# Antibody Fv mutations against a Devosia DUF6894 protein

The target is a DUF6894 domain-containing protein from Devosia, possibly a single domain of it.

Target sequence: MPTYYFNVRQVNGTTTNETYAAEFADDEAARQEAGVAIAEMGRDTASLVGAMEFEVVVTTMNGHEIARRWARFVADDYR

Starting Fv, with heavy (HC) and light (LC) chains each numbered sequentially: VH: EVQLVESGGGLVQPKGSLKLSCAASGFLFSFFRWNWVRQAPGKGLEWVARIKTKLNGYVTYYADSVKDRFTISRDDSQSMLYLQMNNLKTEDTAMYYCVRGSSLYWGQGTSVTVSS VL: DIQMTQSPASLSASVGETVTITCRASGNLFGDLAWFQQKQGKSPQLLVYNAYVLKDGVPSRFSGSGSGTQYSLKINSLQPEDFGSYYCQHDSSRSSTFGGGTKLEIK

Predicted starting complex, target first:
Amino acid sequence: MPTYYFNVRQVNGTTTNETYAAEFADDEAARQEAGVAIAEMGRDTASLVGAMEFEVVVTTMNGHEIARRWARFVADDYR
Amino acid sequence: EVQLVESGGGLVQPKGSLKLSCAASGFLFSFFRWNWVRQAPGKGLEWVARIKTKLNGYVTYYADSVKDRFTISRDDSQSMLYLQMNNLKTEDTAMYYCVRGSSLYWGQGTSVTVSS
Amino acid sequence: DIQMTQSPASLSASVGETVTITCRASGNLFGDLAWFQQKQGKSPQLLVYNAYVLKDGVPSRFSGSGSGTQYSLKINSLQPEDFGSYYCQHDSSRSSTFGGGTKLEIK
Repeated sequence: MPTYYFNVRQVNGTTTNETYAAEFADDEAARQEAGVAIAEMGRDTASLVGAMEFEVVVTTMNGHEIARRWARFVADDYR
Repeated sequence: EVQLVESGGGLVQPKGSLKLSCAASGFLFSFFRWNWVRQAPGKGLEWVARIKTKLNGYVTYYADSVKDRFTISRDDSQSMLYLQMNNLKTEDTAMYYCVRGSSLYWGQGTSVTVSS
Repeated sequence: DIQMTQSPASLSASVGETVTITCRASGNLFGDLAWFQQKQGKSPQLLVYNAYVLKDGVPSRFSGSGSGTQYSLKINSLQPEDFGSYYCQHDSSRSSTFGGGTKLEIK
């Protein structure tokens, strides 16, 4: 199974990055994983107040970018 | 290659303790919440515990049936998930699965039998 | 917490038939429901997530539907490999709840 690299970036006042390698059957499976990751991150942050941004970039072993998923979550409490 | 491998199951007496481990390879371990799910022999699936990511403060949640007896933990640097089970009861007898947050990946399970 | 009622508890059908399994929740799930297949002696495998979306590699004869408190998994043109147990799941921020399961037996 081909290896794909996932660069995950988080922004909440500061920026963090992590890169992971994982094997998937094909490009579409890797793209689907990126979509799952962004969705789960959003669900986990829905109870947090403030602004949060997430980005997942998927590249092949050859460095070819095959997906980019991006989400921004904003929660403001009002009186 | 993507793998989840549970270990640490076995036979234990009531009121005993056991620690389960789950080794994850080839995953984005630190960016997902993780769960333990169990299945008693011939029964359905039961969610047991969850641990969230570092971003969410590693917050934990438990099913009422195991609260105050079980402790879920994770080691992101080792890509390991754990379940410490204390004060075990016969109703805790089950196959225990390591499950990534969206339930896309399940391990093969490790068997726990609580019996005199 | 959300309670999940899955029906039927067991079901027998012939190859080529169409079957529907239903999951009812005690509160609105807002489409946050998944379906799993478990074959004897194996771990559960994801079939459908977000109520409607087939996981990559799942045959198109499987489909999910529903909204609010009631959701269904439909299997068109049953194949011999489709026998096993099926579970619905609601996965919330704090917890996860599974339906009681449906054992599908092929005649």

All structures and binding effects here are computed predictions, not experimental measurements.

## Trial 1

The mutations are HC phenylalanine 31 to leucine and phenylalanine 32 to tyrosine in CDR-H1, and HC leucine 55 to tyrosine in CDR-H2. HC Phe31 lies against target Val8, Gln10, Glu18, Tyr20 and Met41, HC Phe32 against target Ala37 and Glu40, and HC Leu55 against target Met52 and Phe54.

Following these mutations, the Fv is predicted to bind more tightly than the starting design and becomes the reference.

The pose shifts, and HC Leu31 sits among target Val8, Tyr20, Ala37 and Met41. HC Tyr32 lies along the target helix and hydrogen-bonds to its Glu33, while HC Tyr55 contacts target Gln10, Met41 and Phe54 and bonds to Tyr20. Tyrosine's ring and hydroxyl probably suit this partly polar surface, though no mutation is tested alone.

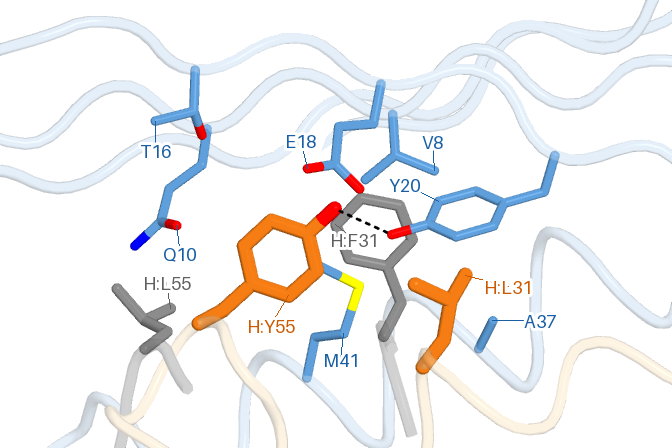
HC leucine 55 to tyrosine and phenylalanine 31 to leucine near target Val8, Tyr20 and Met41, with old side chains gray, new ones orange and target residues blue. Dashes in these pictures mark polar contacts in a single prediction; the text goes by what most predictions agree on, which may be fewer bonds.

## Trial 2

This trial takes HC leucine 28 to phenylalanine, lysine 54 to tyrosine and tyrosine 55 to isoleucine. HC Leu28 touches target Phe6 and Glu33, HC Lys54 forms a salt bridge with target Glu18, and HC Tyr55 holds its contacts around target Tyr20.

As for predicted binding, it suffers, and the reference stays.

The complex cannot be placed reliably, so the new contacts are unknown. Removing both a charge and a bonding ring from CDR-H2 may be the cost.

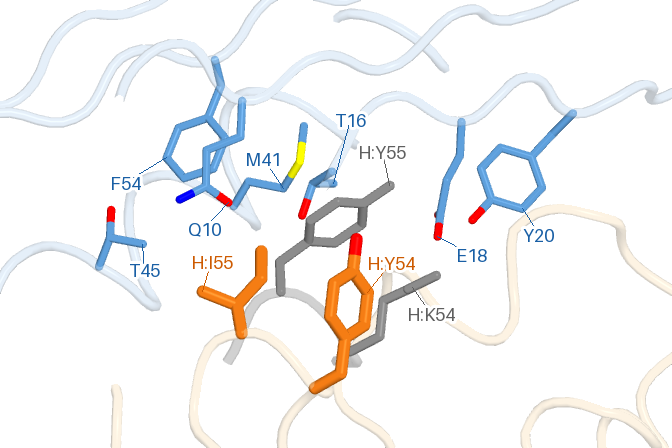
HC tyrosine 55 to isoleucine and lysine 54 to tyrosine near target Glu18, Tyr20 and Met41.

## Trial 3

The mutations are HC arginine 33 to tyrosine, threonine 53 to serine and asparagine 56 to alanine. HC Arg33 pairs with target Asp44 but sits near the equally positive target Arg43. HC Thr53 has no lasting contact, and HC Asn56 only grazes target Asp44.

With these in place, the Fv appears in the model to outbind the reference, and replaces it.

HC Tyr33 rests on target Arg43 and Asp44 and hydrogen-bonds to the arginine. HC Ser53 bonds to target Asp44 through backbone and side chain, and HC Ala56 fits against the same residue. Relieving repulsion probably helps, and the smaller side chains may let CDR-H2 approach more closely.

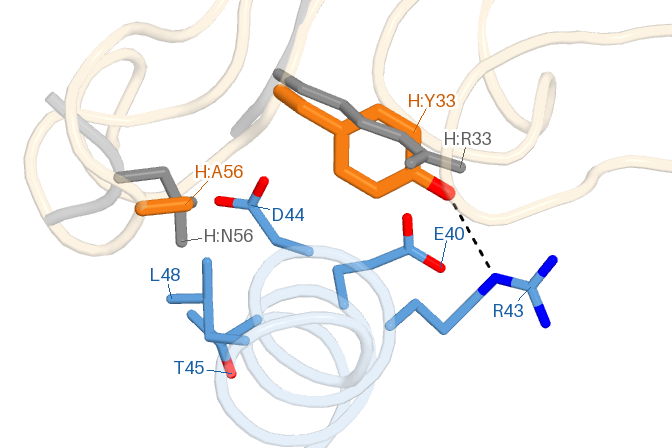
HC arginine 33 to tyrosine and asparagine 56 to alanine near target Arg43 and Asp44.

## Trial 4

Here HC leucine 31 goes to tyrosine, HC lysine 54 to phenylalanine, and LC serine 93, in CDR-L3, to leucine. HC Leu31 contacts target Val8, Tyr20 and Met41, HC Lys54 pairs with target Glu18, and LC Ser93 brushes target Ser47.

Once these are made, the Fv is expected to grip far more loosely than the reference, which stays.

HC Tyr31 loses target Tyr20, HC Phe54 finds no partner, and LC Leu93 touches target Ala46. The missing salt bridge is a likely cost, and a ring may fit position 31 less well than leucine.

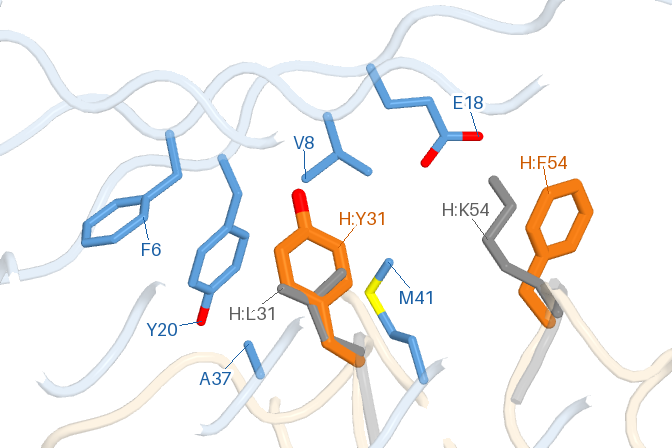
HC leucine 31 to tyrosine and lysine 54 to phenylalanine near target Val8, Glu18 and Tyr20.

## Trial 5

The mutations are HC leucine 28 to proline, serine 30 to lysine and, in CDR-H3, serine 102 to threonine. HC Leu28 touches target Phe6 and Ala22 and bonds through its backbone to Glu33. HC Ser30 rests on target Tyr20, and HC Ser102 hydrogen-bonds to target Glu40.

For this combination, predicted binding is much looser, and the reference stands.

HC Thr102 keeps its bonds and HC Lys30 gains a salt bridge with target Glu18. HC Pro28, however, touches only target Tyr20, and HC Tyr55 loses its hold on target Val8 and its backbone bond to Gln10. Proline has no backbone NH, which plausibly explains the lost bond to target Glu33.

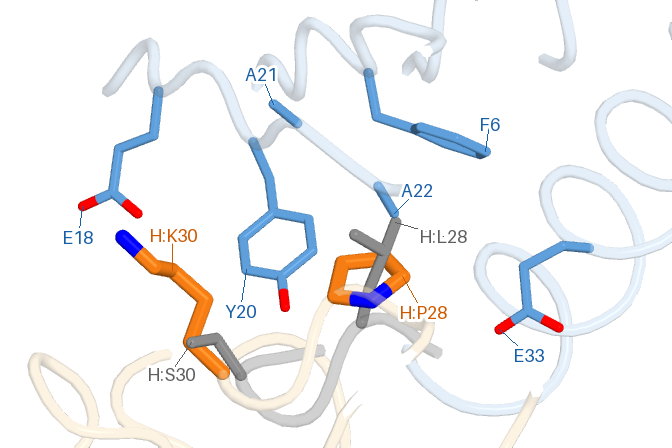
HC leucine 28 to proline and serine 30 to lysine near target Phe6, Glu18, Tyr20 and Glu33.

## Trial 6

This trial takes HC leucine 28 to valine and LC serine 93 to aspartate. The leucine contacts target Phe6, Ala22 and Glu33, while the serine hardly reaches target Ser47.

Against the reference, the pair is predicted to bind better and is carried forward.

HC Val28 sits against target Phe6 and Tyr20 and keeps the backbone bond to Glu33. LC Asp93 hydrogen-bonds to target Ser47. A compact hydrophobic group beside the aromatics, a carboxylate reaching the loop hydroxyl, or both could account for the gain.

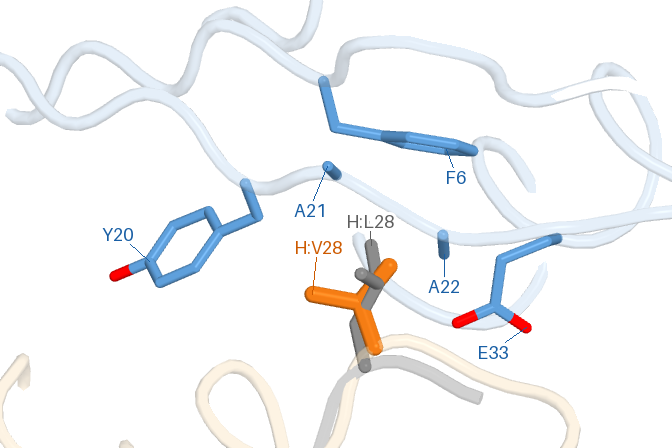
HC leucine 28 to valine near target Phe6, Tyr20 and Glu33.

## Trial 7

The mutations are HC phenylalanine 27 to methionine, tyrosine 33 to tryptophan and arginine 100 to glycine. HC Phe27 skims target Phe24 and Glu33, HC Tyr33 bonds to target Arg43, and HC Arg100 skims target Val36.

Following these mutations, the Fv is predicted to bind far less tightly, so the reference stays.

HC Met27 remains peripheral and HC Gly100 touches nothing. HC Trp33 bonds to target Asp44 instead of Arg43, while HC Lys52 and Ser53 each lose a bond to that aspartate. The larger ring may disturb this network, and glycine may loosen CDR-H3.

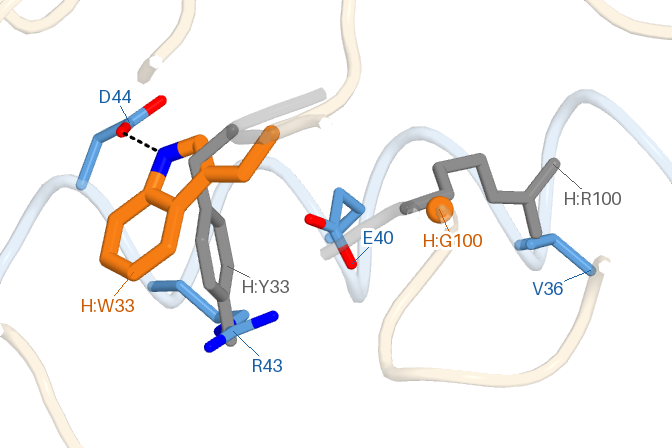
HC tyrosine 33 to tryptophan and arginine 100 to glycine near target Val36, Arg43 and Asp44.

## Trial 8

Here HC serine 30 goes to isoleucine, HC tyrosine 33 to leucine, and LC aspartate 32, in CDR-L1, to asparagine. HC Ser30 touches target Tyr20. HC Tyr33 and LC Asp32 both hold target Arg43, by hydrogen bond and salt bridge respectively.

Where these mutations are concerned, computed binding suffers greatly, and the reference is kept.

HC Ile30 and LC Asn32 make no stable contact, and HC Leu33 reaches only target Asp44. Stripping two partners from target Arg43 is the likely cause.

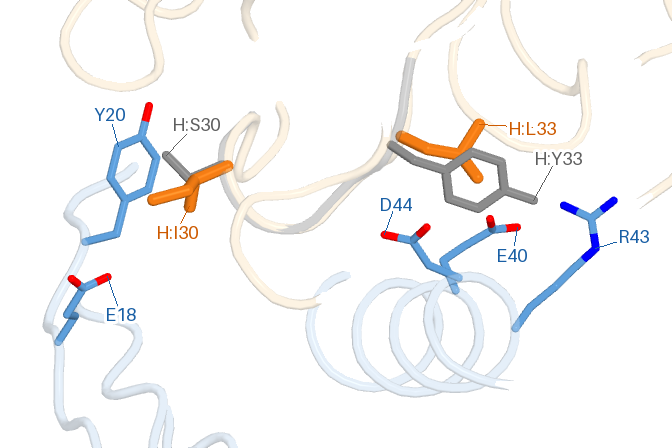
HC tyrosine 33 to leucine and serine 30 to isoleucine near target Tyr20, Arg43 and Asp44.

## Trial 9

The mutations are HC glycine 57 to asparagine in CDR-H2, HC leucine 104 to lysine in CDR-H3, and LC serine 96 to tyrosine in CDR-L3. None of the old residues is in regular contact with the target.

With these in place, the Fv appears in the model to outbind the reference, and takes over from it.

The new residues also stay clear, and LC Asp91 loses a backbone bond to target Arg43. The contacts do not explain the gain, which might come from loop shape or chain pairing.

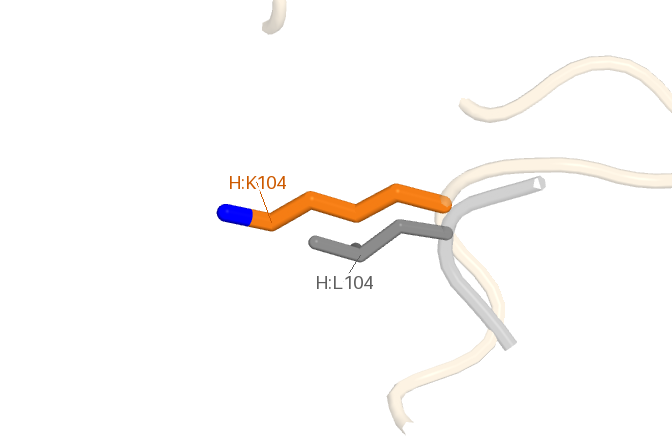
HC leucine 104 to lysine, with no target residue close enough to draw.

## Trial 10

This trial takes HC tyrosine 33 to arginine, HC lysine 54 to isoleucine and LC aspartate 93 to serine. The old residues engage target Arg43, Glu18 and Ser47 respectively.

Once these are made, the Fv is expected to grip much more loosely, and the reference remains.

HC Arg33 brings positive charge back beside target Arg43, HC Ile54 has no partner, and LC Ser93 drops the hydrogen bond. Each could contribute.

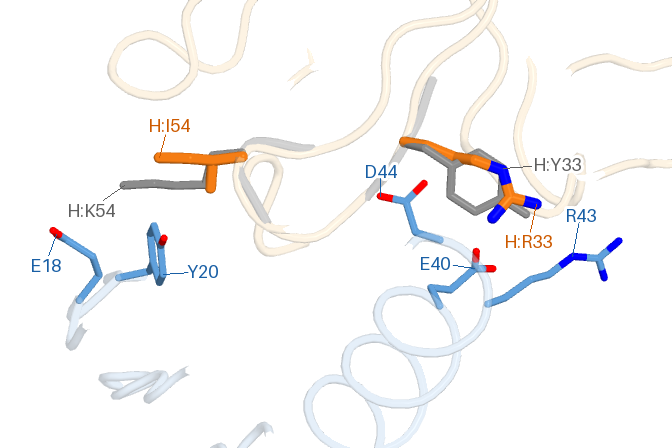
HC tyrosine 33 to arginine and lysine 54 to isoleucine near target Glu18, Arg43 and Asp44.

## Trial 11

The mutations are HC leucine 31 to methionine, lysine 52 to arginine and glycine 101 to serine. HC Leu31 sits among target Val8, Tyr20, Ala37 and Met41, HC Lys52 bonds to the backbone of target Asp44, and HC Gly101 grazes target Glu40.

For this set, predicted binding is far looser, leaving the reference unchanged.

HC Met31 trades target Tyr20 for Val56, HC Arg52 adds a salt bridge to target Asp44 and a bond to Ser47, and HC Ser101 presses on target Glu40. Meanwhile HC Ala56 loses target Asp44, and HC Ser102 loses target Arg43 and its backbone bond to Glu40. The added bulk may push these neighbors away.

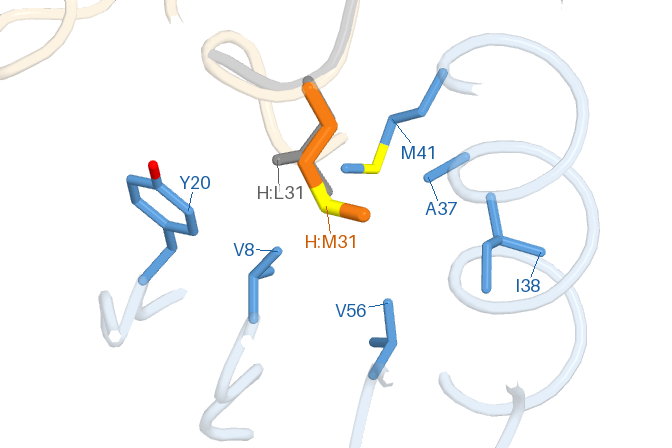
HC leucine 31 to methionine near target Val8, Tyr20, Met41 and Val56.

## Trial 12

Here HC tyrosine 33 goes to arginine, tyrosine 55 to valine and alanine 56 to glutamate. HC Tyr33 and Ala56 rest on target Asp44, the former also holding Arg43. HC Tyr55 spans target Val8, Gln10, Tyr20, Met41 and Phe54.

Against the reference, the variant is predicted to bind far worse and is set aside.

The pose moves. HC Arg33 only brushes target Gly42, HC Val55 lands on target Val8, Thr16 and Glu18, and HC Glu56 meets target Phe54. Losing both rings while placing like charges by target Arg43 and Asp44 probably dislodges the Fv.

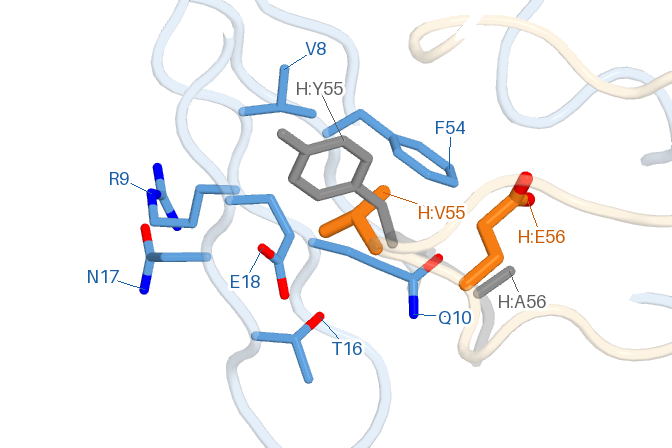
HC tyrosine 55 to valine and alanine 56 to glutamate near target Val8, Thr16 and Phe54, with the old binder laid onto the new pose.

## Trial 13

The mutations are HC tyrosine 32 to leucine, tyrosine 55 to isoleucine and alanine 56 to arginine. HC Tyr32 covers target Glu33, Val36, Ala37 and Glu40, HC Tyr55 links the target's strands and its Met41, and HC Ala56 touches target Asp44.

Following these mutations, the Fv is predicted to bind much less tightly, and the reference stays.

In a shifted pose, HC Leu32 keeps only target Glu40 and HC Ile55 reaches only target Met52. HC Arg56 bonds to target Asp44 and Ser47, and HC Arg100 pairs with target Glu33 and Glu40. These gains apparently cannot replace the two tyrosines.

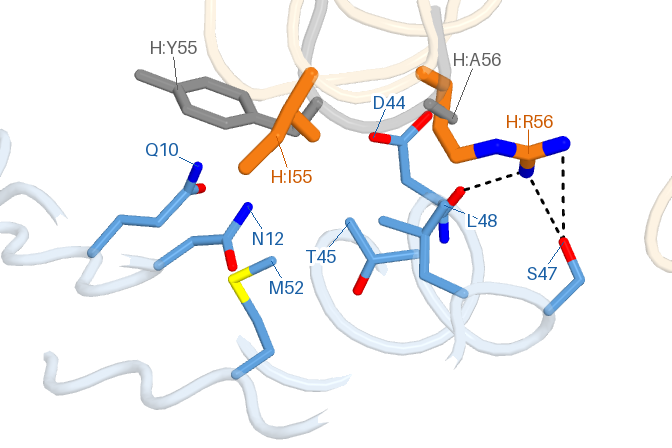
HC tyrosine 55 to isoleucine and alanine 56 to arginine near target Asp44, Ser47 and Met52, with the old binder laid onto the new pose.

## Trial 14

This trial takes HC glycine 26 to asparagine and lysine 52 to tyrosine. The glycine skims target Phe24, and the lysine bonds to the backbone of target Asp44.

As for computed binding, it suffers badly, and the reference holds.

HC Asn26 stays marginal. HC Tyr52 lies on target Arg43 and Asp44 without the bond, while HC Tyr33 and Ser53 each lose a contact with target Asp44. A second ring probably crowds this site.

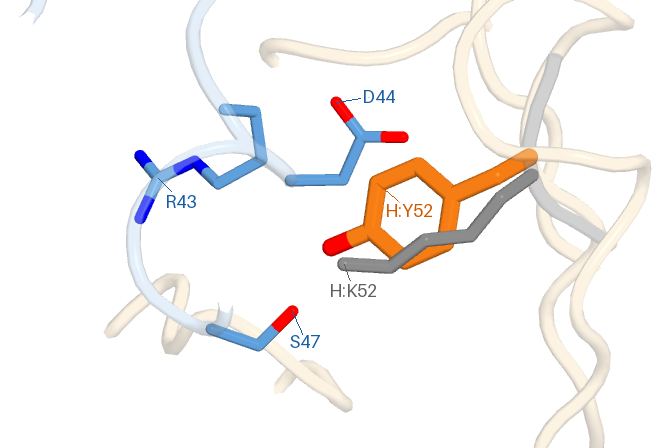
HC lysine 52 to tyrosine near target Arg43, Asp44 and Ser47.

## Trial 15

The mutations are HC lysine 52 to threonine, HC tyrosine 55 to valine and LC aspartate 32 to tyrosine. The old residues bond to target Asp44, Tyr20 and Arg43 respectively.

With these in place, the Fv appears in the model to fall far short of the reference, which is retained.

HC Thr52 touches target Asp44 without bonding, and LC Tyr32 makes no contact. HC Val55 keeps target Gln10, Met41 and Phe54 but loses Val8 and Tyr20. The three missing polar links likely add up.

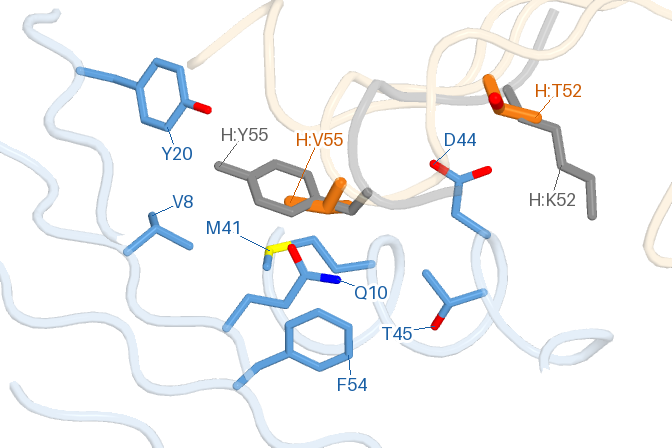
HC tyrosine 55 to valine and lysine 52 to threonine near target Tyr20, Met41 and Asp44.

## Trial 16

Here HC valine 28 goes to arginine, tyrosine 32 to phenylalanine and tyrosine 33 to phenylalanine. HC Val28 lies against target Phe6 and Tyr20, and the tyrosines hydrogen-bond to target Glu33 and Arg43 respectively.

Once these are made, the Fv is expected to grip far more loosely, and the reference stays.

Both rings still touch the helix, but their hydrogen bonds are gone. HC Arg28 pairs with target Glu18 and leaves Phe6 and Glu33, while HC Leu31 loses target Ala37 and Met41. The hydroxyls probably matter, though the arginine could share the blame.

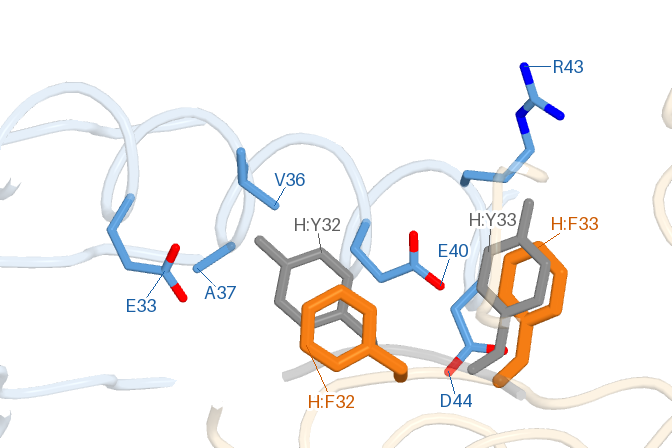
HC tyrosine 32 to phenylalanine and tyrosine 33 to phenylalanine near target Glu33, Glu40 and Arg43.

## The final design and what the target favors

The best design is that of trial 9, which also carries the mutations of trials 1, 3 and 6. It is predicted to bind far better than the start, with a confidently modelled interface.

Final sequence: VH: EVQLVESGGGLVQPKGSLKLSCAASGFVFSLYYWNWVRQAPGKGLEWVARIKSKYANYVTYYADSVKDRFTISRDDSQSMLYLQMNNLKTEDTAMYYCVRGSSKYWGQGTSVTVSS VL: DIQMTQSPASLSASVGETVTITCRASGNLFGDLAWFQQKQGKSPQLLVYNAYVLKDGVPSRFSGSGSGTQYSLKINSLQPEDFGSYYCQHDSDRSYTFGGGTKLEIK

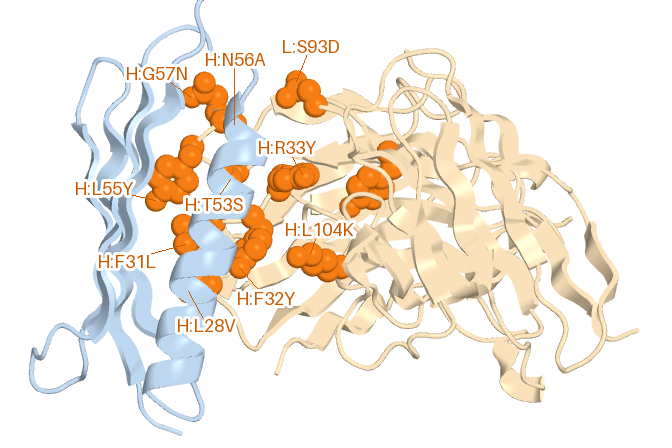
The whole final complex, with the target pale blue, the binder pale orange and side chains that differ from the start as orange spheres.

Because mutations come in groups, individual preferences are inferences. On the target's hydrophobic patch of Phe6, Val8, Tyr20, Ala37 and Met41, the predictions favor compact aliphatic side chains, HC Val28 and Leu31, beside a small HC Ser30. They favor tyrosine at HC 32, 33 and 55, where a ring supplies packing and a hydroxyl can bond to target Glu33, Arg43 and Tyr20 respectively.

Around target Arg43, the predictions favor acidic LC Asp32 and Asp91. Target Asp44 suits a slender HC Lys52 with small HC Ser53 and Ala56. HC Lys54 serves target Glu18, HC Ser102 serves target Glu40, and LC Asp93 serves target Ser47.

The predictions argue against positive charge at HC 33, proline at HC 28, extra bulk around target Asp44, and replacing the three tyrosines or HC Lys54. New salt bridges appear not to compensate when established packing and hydrogen bonds are lost.